User: What is the target, and where does the antibody sit on it?
Target sequence: MLHELKTEIWVGALIARAQIAGASAYVVKKGDLDVGSVIVKTASLNCPAELLVPSRNMSGDVIFVRFEPNQRLDGSVERSREFAIDQYIQKRIAQDRDLWVVEIEDKHGRNFLIEPVE
Starting antibody Fv: VH: QVQLQESGAELVRPGASVKLSCKASGYLSDKDTINWVKQRPGQGLEWIGNIRPEYGITNYNQKFKDKATLTVDKSSNTAYIQLSSPTSEDSAVYYCTRAKSNTAYWGQGTTLTVSA VL: DIQLTQSPALMSASPGEKVTMTCSASSSFNNSYWYQQKPRSSPKPWIYLTSRLSSGVPARFSGSGSGTSYSLTISSMEAEDAATYYCQQVEYYPATFGGGTKLELK

A model of the two together, with the target as the first chain:
């Protein structure tokens, strides 16, 4: 859950920061304007895809956590990182109609979050 | 390394308001949220609330809303908890905590004893 | 409020035994935090973000879980691991702690 800003405003600020820096940023799924949670996907031709998921640190401050896809060592089907991220996103969209999904495409793989990323 | 220094033990009579302090080593920035936690003898941990120095934003556990008041004095890098109308149920160790990166700092705890 | 129930409240383990304790929640949250507390000492951060070990925590500790069920595991008990362990959620106010699991050396 995002902090004090209404979600629509927070998302708009993120997109603006990305665009000013020359990156592309899109709302893939719009959620609740006021209190929707936001997950952020980054992708580019030169950088591995990442997904940043909101959480809180031990003091209760908002942070983002890098999603780590499971990788099996038992010989099961290997999956690309981006495929695993996209599957997780679809699962979250199906479970939470208030969820926002933002995608950022940047040559340097930047996410443009002002919150700490763990 | 000690990052949070709490005030010394207090013995108070019922009803006599008391204010406990938690001094941060170094600078306490506007974004350094301070949490307060209560632990009664032989019992578990109970979150009282937190305060973010920026704009004095507080969040209270509803159980403690009428008992505890959290404040911060940025000029002295000190957070405070004031307990109103103490009773024997308020006798406990009070901890302040602050997160930094992937760790958390806890003060050493202040023992409050409310005499019968 | 999210109530956290830790099980068992008290347990004993001999050196070398595997120890697992659980933290069950009344409603779902995304990441658990764990603290170790020894007598006359402040709680120490032990596990953060469900599975990450705090600095200085031995590799024999691990954390796992999601939703309403989280656990802390010690792969091989050592004498220094005798302590009380608390789980916490911080994502929904009021932040809440479990009641603790006291782990004793047998």
């Amino acid at each position: 859950m995002l902090h004090e800003l209404k979600t629509e405003i927070w998302v708009g600020a993120l997109i603006a920061r990305a665009q000013i820096a020359g990156a592309s940023a899109y709302v893939v799924k719009k959620g609740d304007l006021d209190v929707g949670s936001v997950i952020v996907k980054t992708a580019s031709l030169n950088c591995p895809a990442e997904l940043l998921v909101p959480s809180r640190n031990m003091s209760g401050d908002v942070i983002f956590v890098r999603f780590e896809p499971n990788q099996r060592l038992d010989g099961s089907v290997e999956r690309s990182r981006e495929f695993a991220i996209d599957q997780y996103i679809q699962k979250r969209i199906a479970q939470d109609r208030d969820l926002w999904v933002v995608e950022i495409e940047d040559k340097h793989g930047r996410n443009f979050l002002i919150e700490p990323v763990e | 390394q000690v990052q949070l220094q709490e005030s010394g033990a207090e013995l108070v009579r019922p009803g006599a308001s008391v204010k406990l302090s938690c001094k941060a080593s170094g600078y306490l920035s506007d974004k350094d949220t301070i949490n307060w936690v209560k632990q009664r003898p032989g019992q578990g941990l109970e979150w009282i609330g937190n305060i973010r120095p920026e704009y004095g934003i507080t969040n209270y556990n509803q159980k403690f809303k009428d008992k505890a008041t959290l404040t911060v004095d940025k000029s002295s890098n000190t957070a405070y908890i004031q307990l109103s109308s103490p009773t024997s149920e308020d006798s406990a160790v009070y901890y302040c905590t602050r997160a930094k990166s992937n760790t958390a700092y806890w003060g050493q705890g202040t023992t409050l004893t409310v005499s019968a | 409020d999210i109530q956290l129930t830790q099980s068992p409240a008290l347990m004993s383990a001999s050196p070398g035994e595997k120890v697992t304790m659980t933290c069950s929640a009344s409603s779902s949250f995304n990441n658990s935090y764990w603290y170790q507390q020894k007598p006359r000492s402040s709680p120490k951060p032990w596990i953060y973000l469900t599975s990450r070990l705090s600095s200085g925590v031995p590799a024999r500790f691990s954390g796992s879980g999601s939703g309403t069920s989280y656990s802390l595991t010690i792969s091989s008990m050592e004498a220094e691991d005798a302590a009380t362990y608390y789980c916490q959620q911080v994502e929904y106010y009021p932040a809440t702690f479990g009641g603790g699991t006291k782990l004793e050396l047998k």

Expert: The target is a DUF1491 domain-containing protein from Alphaproteobacteria. The site centers on the strands and loop from V53 to R66, bordered by M1, S37, the helix bearing R92, and the terminal E118. All changes in binding here are computed from predicted structures, and nothing is measured. HC and LC mark the antibody's heavy and light chains, each numbered sequentially.

User: What happens in trial 1, with LC Y48F in the framework and LC R52K in CDR-L2?

Expert: Predicted affinity falls. In the starting design, LC Y48 grazes target M58 and LC R52 hydrogen-bonds to the backbone of target E118. The shorter lysine may miss that bond, but the variant has no reliable pose to confirm it.

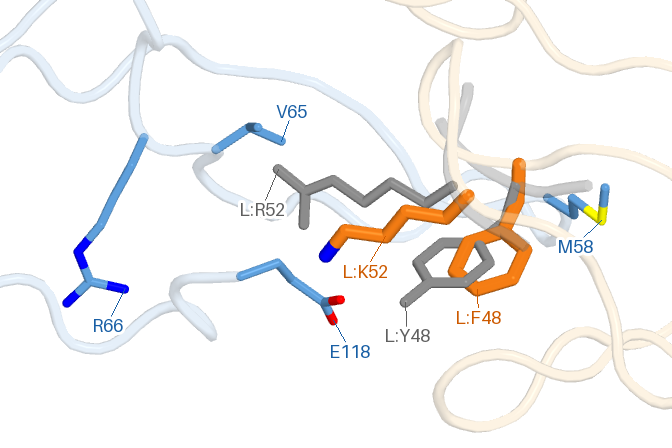
LC R52K and LC Y48F, with old side chains gray, new ones orange, and target M58, V65, R66 and E118 blue. The close-ups each come from a single predicted structure, whose polar contacts are dashed; the text goes by what most predictions agree on, which may be fewer bonds.

User: And trial 2, LC Y33R in CDR-L1 with LC Y93R in CDR-L3?

Expert: Predicted binding is reduced. LC Y33 rests against target N57 and M58 and hydrogen-bonds to the R56 backbone, while LC Y93 brushes target R56 and G60. The variant's placement is uncertain, but trading rings for positive charges near a target arginine plausibly costs packing and adds repulsion.

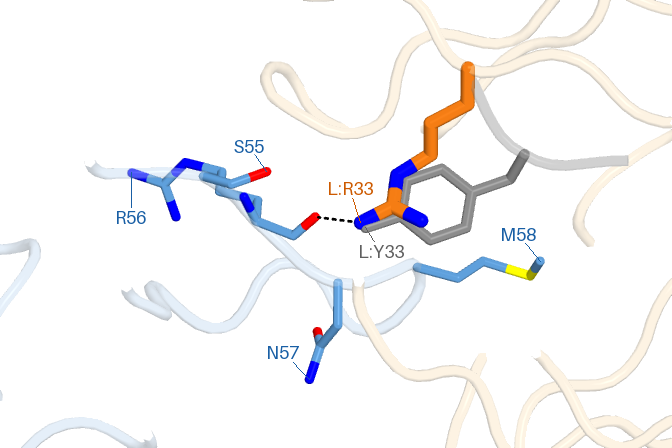
LC Y33R with target S55, R56, N57 and M58.

User: Trial 3 pairs HC N35D in CDR-H1 with LC L49I in CDR-L2. What follows?

Expert: Predicted affinity is lower, so the start remains the running best. HC N35 hydrogen-bonds to the target S59 backbone, and LC L49 lies against target V65 and E118. Aspartate lacks the amide's hydrogen-bond donor and isoleucine branches differently. Either could matter, and no dependable pose separates them.

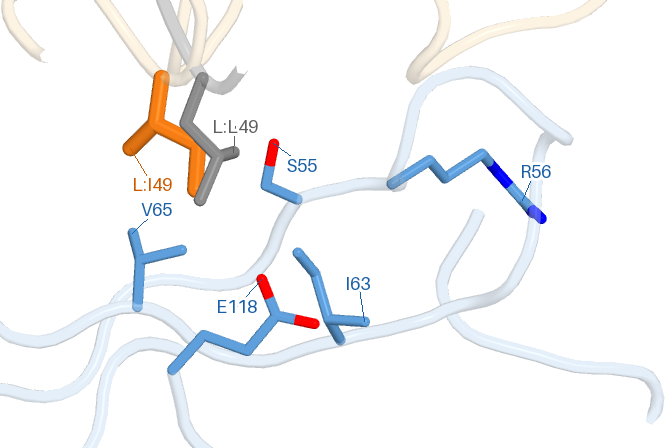
LC L49I with target I63, V65 and E118.

User: What about trial 4, HC A99G in CDR-H3 with LC Y33W?

Expert: Predicted affinity rises sharply, and both replacements enter the running best. HC G99 gives up most of alanine's contact with target M58 and S59. LC W33 keeps tyrosine's packing against target M58 but drops its bond to R56.

The pose shifts. HC T33 switches its hydrogen bond from target D61 to the S59 backbone, HC R52 gains a salt bridge with target D61, and HC S101 pairs backbone to backbone with target M58. HC N35 releases target S59. The smaller residue and larger ring may together let the target loop settle better, though neither is tested alone.

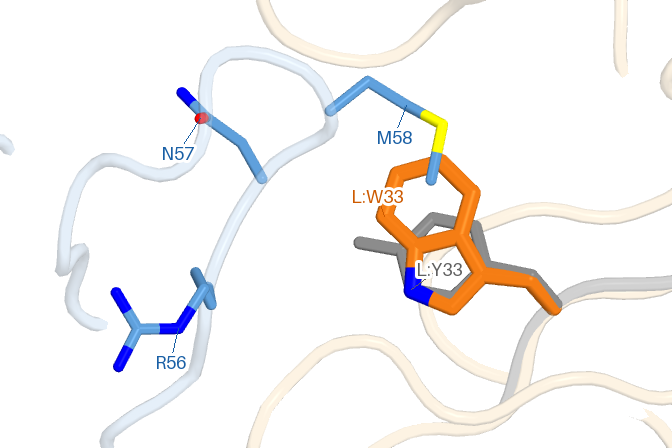
LC Y33W with target R56, N57 and M58, the old binder overlaid on the new pose.

User: How does trial 5 fare, with HC K31E in CDR-H1 and LC Y93V?

Expert: Predicted binding is greatly reduced. In the running best, the HC K31 backbone bonds to target S59, and LC Y93 leans on target R56. Valine may cover that arginine poorly, and glutamate may repel target D61, but the new contacts cannot be established.

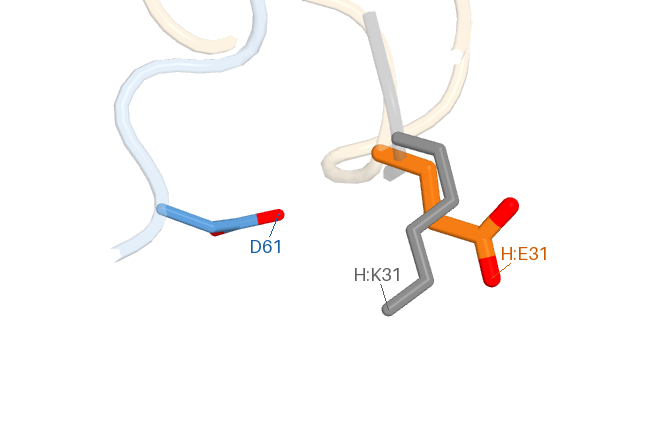
HC K31E with target D61, the variant overlaid on the earlier pose.

User: Trial 6 combines HC S101Y in CDR-H3 with LC Y93W. What is the result?

Expert: Predicted affinity is much lower. The antibody adopts a different pose, with HC Y101 against target S55, I63 and V65 and its backbone bonded to target E118. The serine's backbone bonds to target M58 and S59 disappear, and LC W93 finds no lasting contact in place of target R56. The added packing apparently cannot repay those losses.

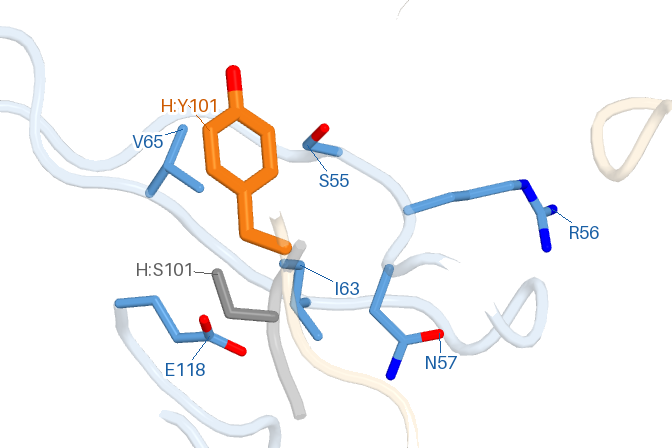
HC S101Y with target S55, I63, V65 and E118, the old binder overlaid on the new pose.

User: And trial 7, HC N35Y with LC S28E in CDR-L1?

Expert: Predicted affinity falls steeply. HC N35 only skims target M58, as LC S28 does target R92. Tyrosine may crowd the loop, and glutamate may meet the like charge of target D96. Without a trustworthy pose, both remain guesses.

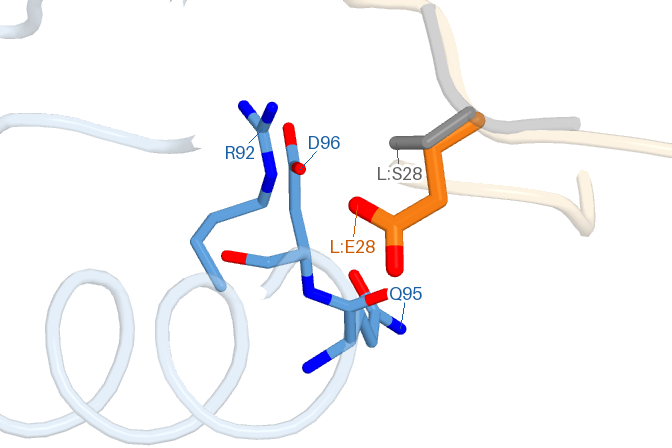
LC S28E with target R92, Q95 and D96, the variant overlaid on the earlier pose.

User: What do HC T33E in CDR-H1 and HC S101N do in trial 8?

Expert: They leave predicted binding strongly reduced. HC T33 sits against target S59 and bonds to its backbone, while the HC S101 backbone holds target M58 and S59. The variant cannot be placed reliably, but a long, charged glutamate seems a poor fit for threonine's close contact.

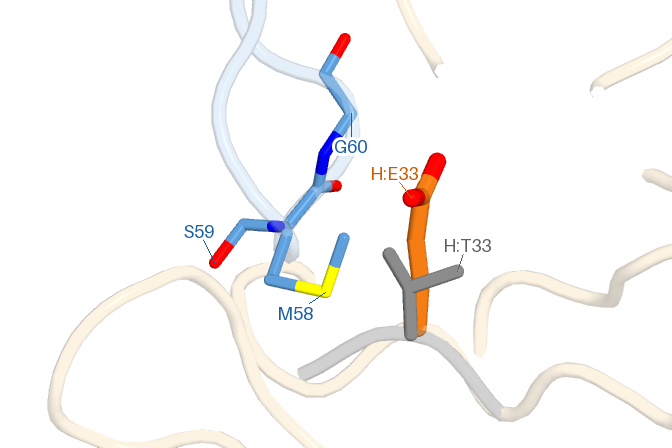
HC T33E with target M58, S59 and G60, the variant overlaid on the earlier pose.

User: Trial 9 makes HC R52T in CDR-H2 and LC R52D. How does it compare?

Expert: Predicted affinity is far lower. HC R52 engages target D61 and the S59 backbone, and LC R52 reaches the target E118 backbone. Both replacements are probably too short for those bonds, and they remove positive charge near acidic groups. The resulting pose is unresolved.

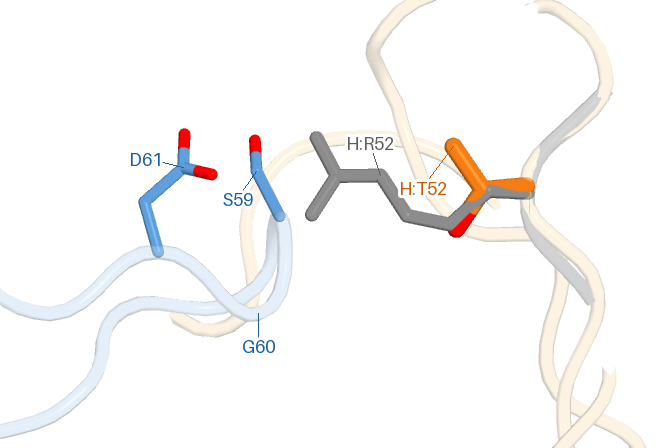
HC R52T with target S59, G60 and D61, the variant overlaid on the earlier pose.

User: What about trial 10, LC W33F with LC Q88W in CDR-L3?

Expert: Predicted affinity falls. LC F33 touches target N57 as well as M58, and LC W88 bonds to the backbone of target M58, a residue glutamine hardly reaches. However, the pose shifts: HC T33 leaves target S59 for D61, the HC R52 salt bridge breaks, and HC D32 approaches the like-charged target D61. These changes may outweigh the local gains.

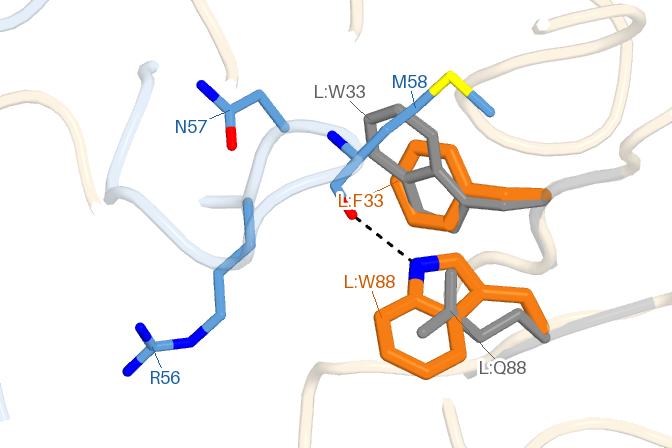
LC W33F and LC Q88W with target R56, N57 and M58, the old binder overlaid on the new pose.

User: Trial 11 is HC K100W alone, in CDR-H3. What happens?

Expert: Predicted binding is sharply reduced. HC K100 has only glancing contact with target M58 and S59, and the variant has no clear pose, so contacts do not explain this. Added bulk or lost charge might disturb CDR-H3.

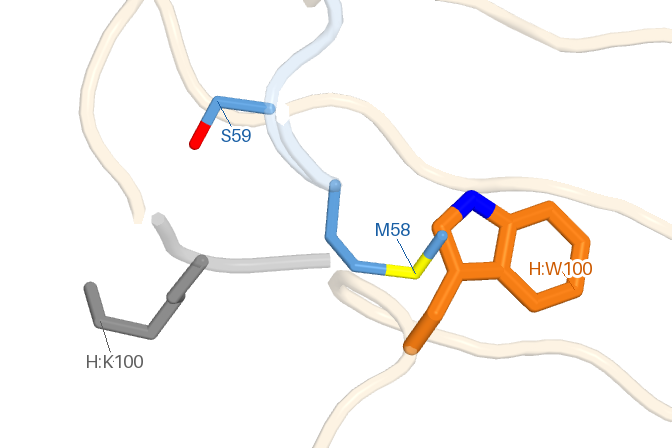
HC K100W with target M58 and S59, the variant overlaid on the earlier pose.

User: And trial 12, LC W33V with LC E91L in CDR-L3?

Expert: Predicted affinity falls a long way. LC V33 still meets target M58, though valine offers less surface. LC L91 keeps the backbone bond to target R56 but loses glutamate's hydrogen bond to S55. HC S101 and HC N102 also lose bonds to target S59 and E118, respectively. New bonds from LC N30 and LC N31 apparently do not compensate.

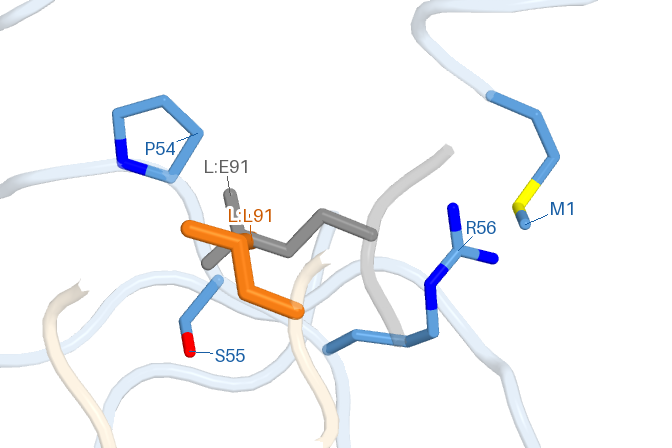
LC E91L with target M1, P54, S55 and R56.

User: What comes of trial 13, HC K100H with LC W33Y?

Expert: Predicted affinity is lower. HC H100 stays as peripheral as lysine, while LC Y33 regains its bond to the target R56 backbone. The pose shifts toward the starting contacts, losing the HC R52 salt bridge and the HC S101 pairing with target M58. Since HC G99 remains, this suggests tryptophan helps set the trial 4 pose, though the histidine may also contribute.

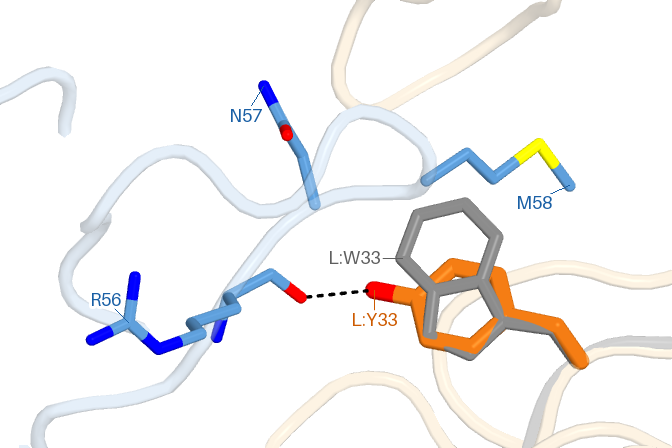
LC W33Y with target R56, N57 and M58, the old binder overlaid on the new pose.

User: Trial 14 brings HC R52K and HC S101D. How does it fare?

Expert: Predicted binding is improved, and both replacements join the running best. HC K52 keeps the bond to the target S59 backbone but loses the D61 salt bridge. HC D101 retains serine's backbone bonds and adds a backbone-to-backbone bond with target S59. A closer hold on the loop may matter more than the salt bridge, but neither replacement can take sole credit.

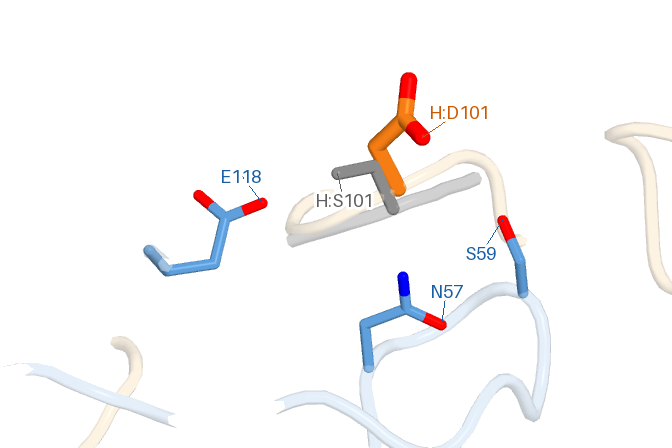
HC S101D with target N57, S59 and E118.

User: And trial 15, LC N31F in CDR-L1?

Expert: Predicted affinity rises, making this the running best. Asparagine's hydrogen bond to target S55 gives way to a ring lying across target V53, S55 and V65, where it probably buries the nonpolar valines. Nearby, LC S28 gains a bond to target R92 and contact with D96, and LC N30 bonds to target S37. LC R52 loses its bond to target E118.

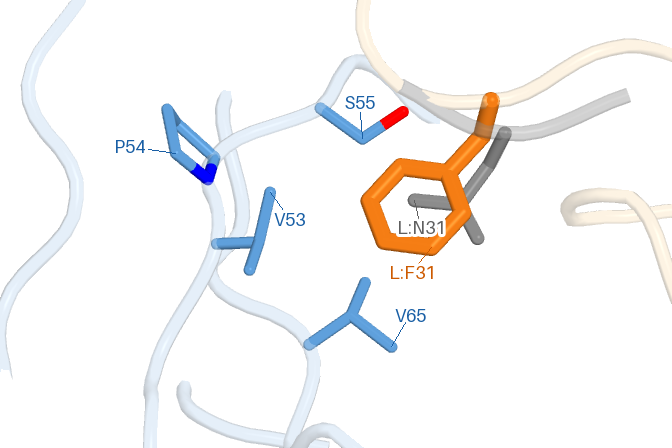
LC N31F with target V53, P54, S55 and V65.

User: Which design is best overall?

Expert: The trial 15 design, whose predicted affinity is much higher than the start's and whose interface is modelled with confidence. It carries HC R52K, A99G and S101D, plus LC N31F and Y33W.
Its sequence: VH: QVQLQESGAELVRPGASVKLSCKASGYLSDKDTINWVKQRPGQGLEWIGNIKPEYGITNYNQKFKDKATLTVDKSSNTAYIQLSSPTSEDSAVYYCTRGKDNTAYWGQGTTLTVSA VL: DIQLTQSPALMSASPGEKVTMTCSASSSFNFSWWYQQKPRSSPKPWIYLTSRLSSGVPARFSGSGSGTSYSLTISSMEAEDAATYYCQQVEYYPATFGGGTKLELK

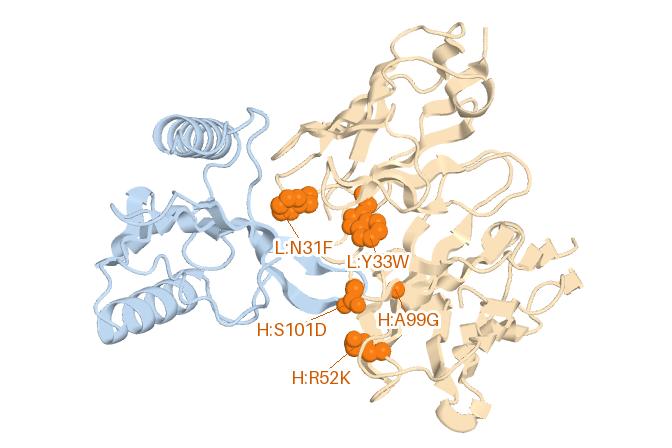
The final complex, with the target pale blue, the binder pale orange, and side chains differing from the start as orange spheres.

User: What does this target want from a binder?

Expert: The predictions favor nonpolar packing around target M58, from LC W33, LC V90 and HC A104, with a small HC G99 alongside. Hydrogen bonds hold target S59 through compact HC T33, long, basic HC K52, and the backbones of HC K31 and HC D101. On the strands, they favor aromatic LC F31 over target V53 and V65, polar LC E91 at target S55, and LC Y93 against target R56.

They disfavor tryptophan at HC 100. With less certainty, because the replacements come in pairs, they also disfavor smaller residues at LC 33, glutamate at HC 31 or 33, tyrosine at HC 35 or 101, and replacing LC Y93. Extra packing appears to improve predicted binding when it preserves the hold on target M58 and S59.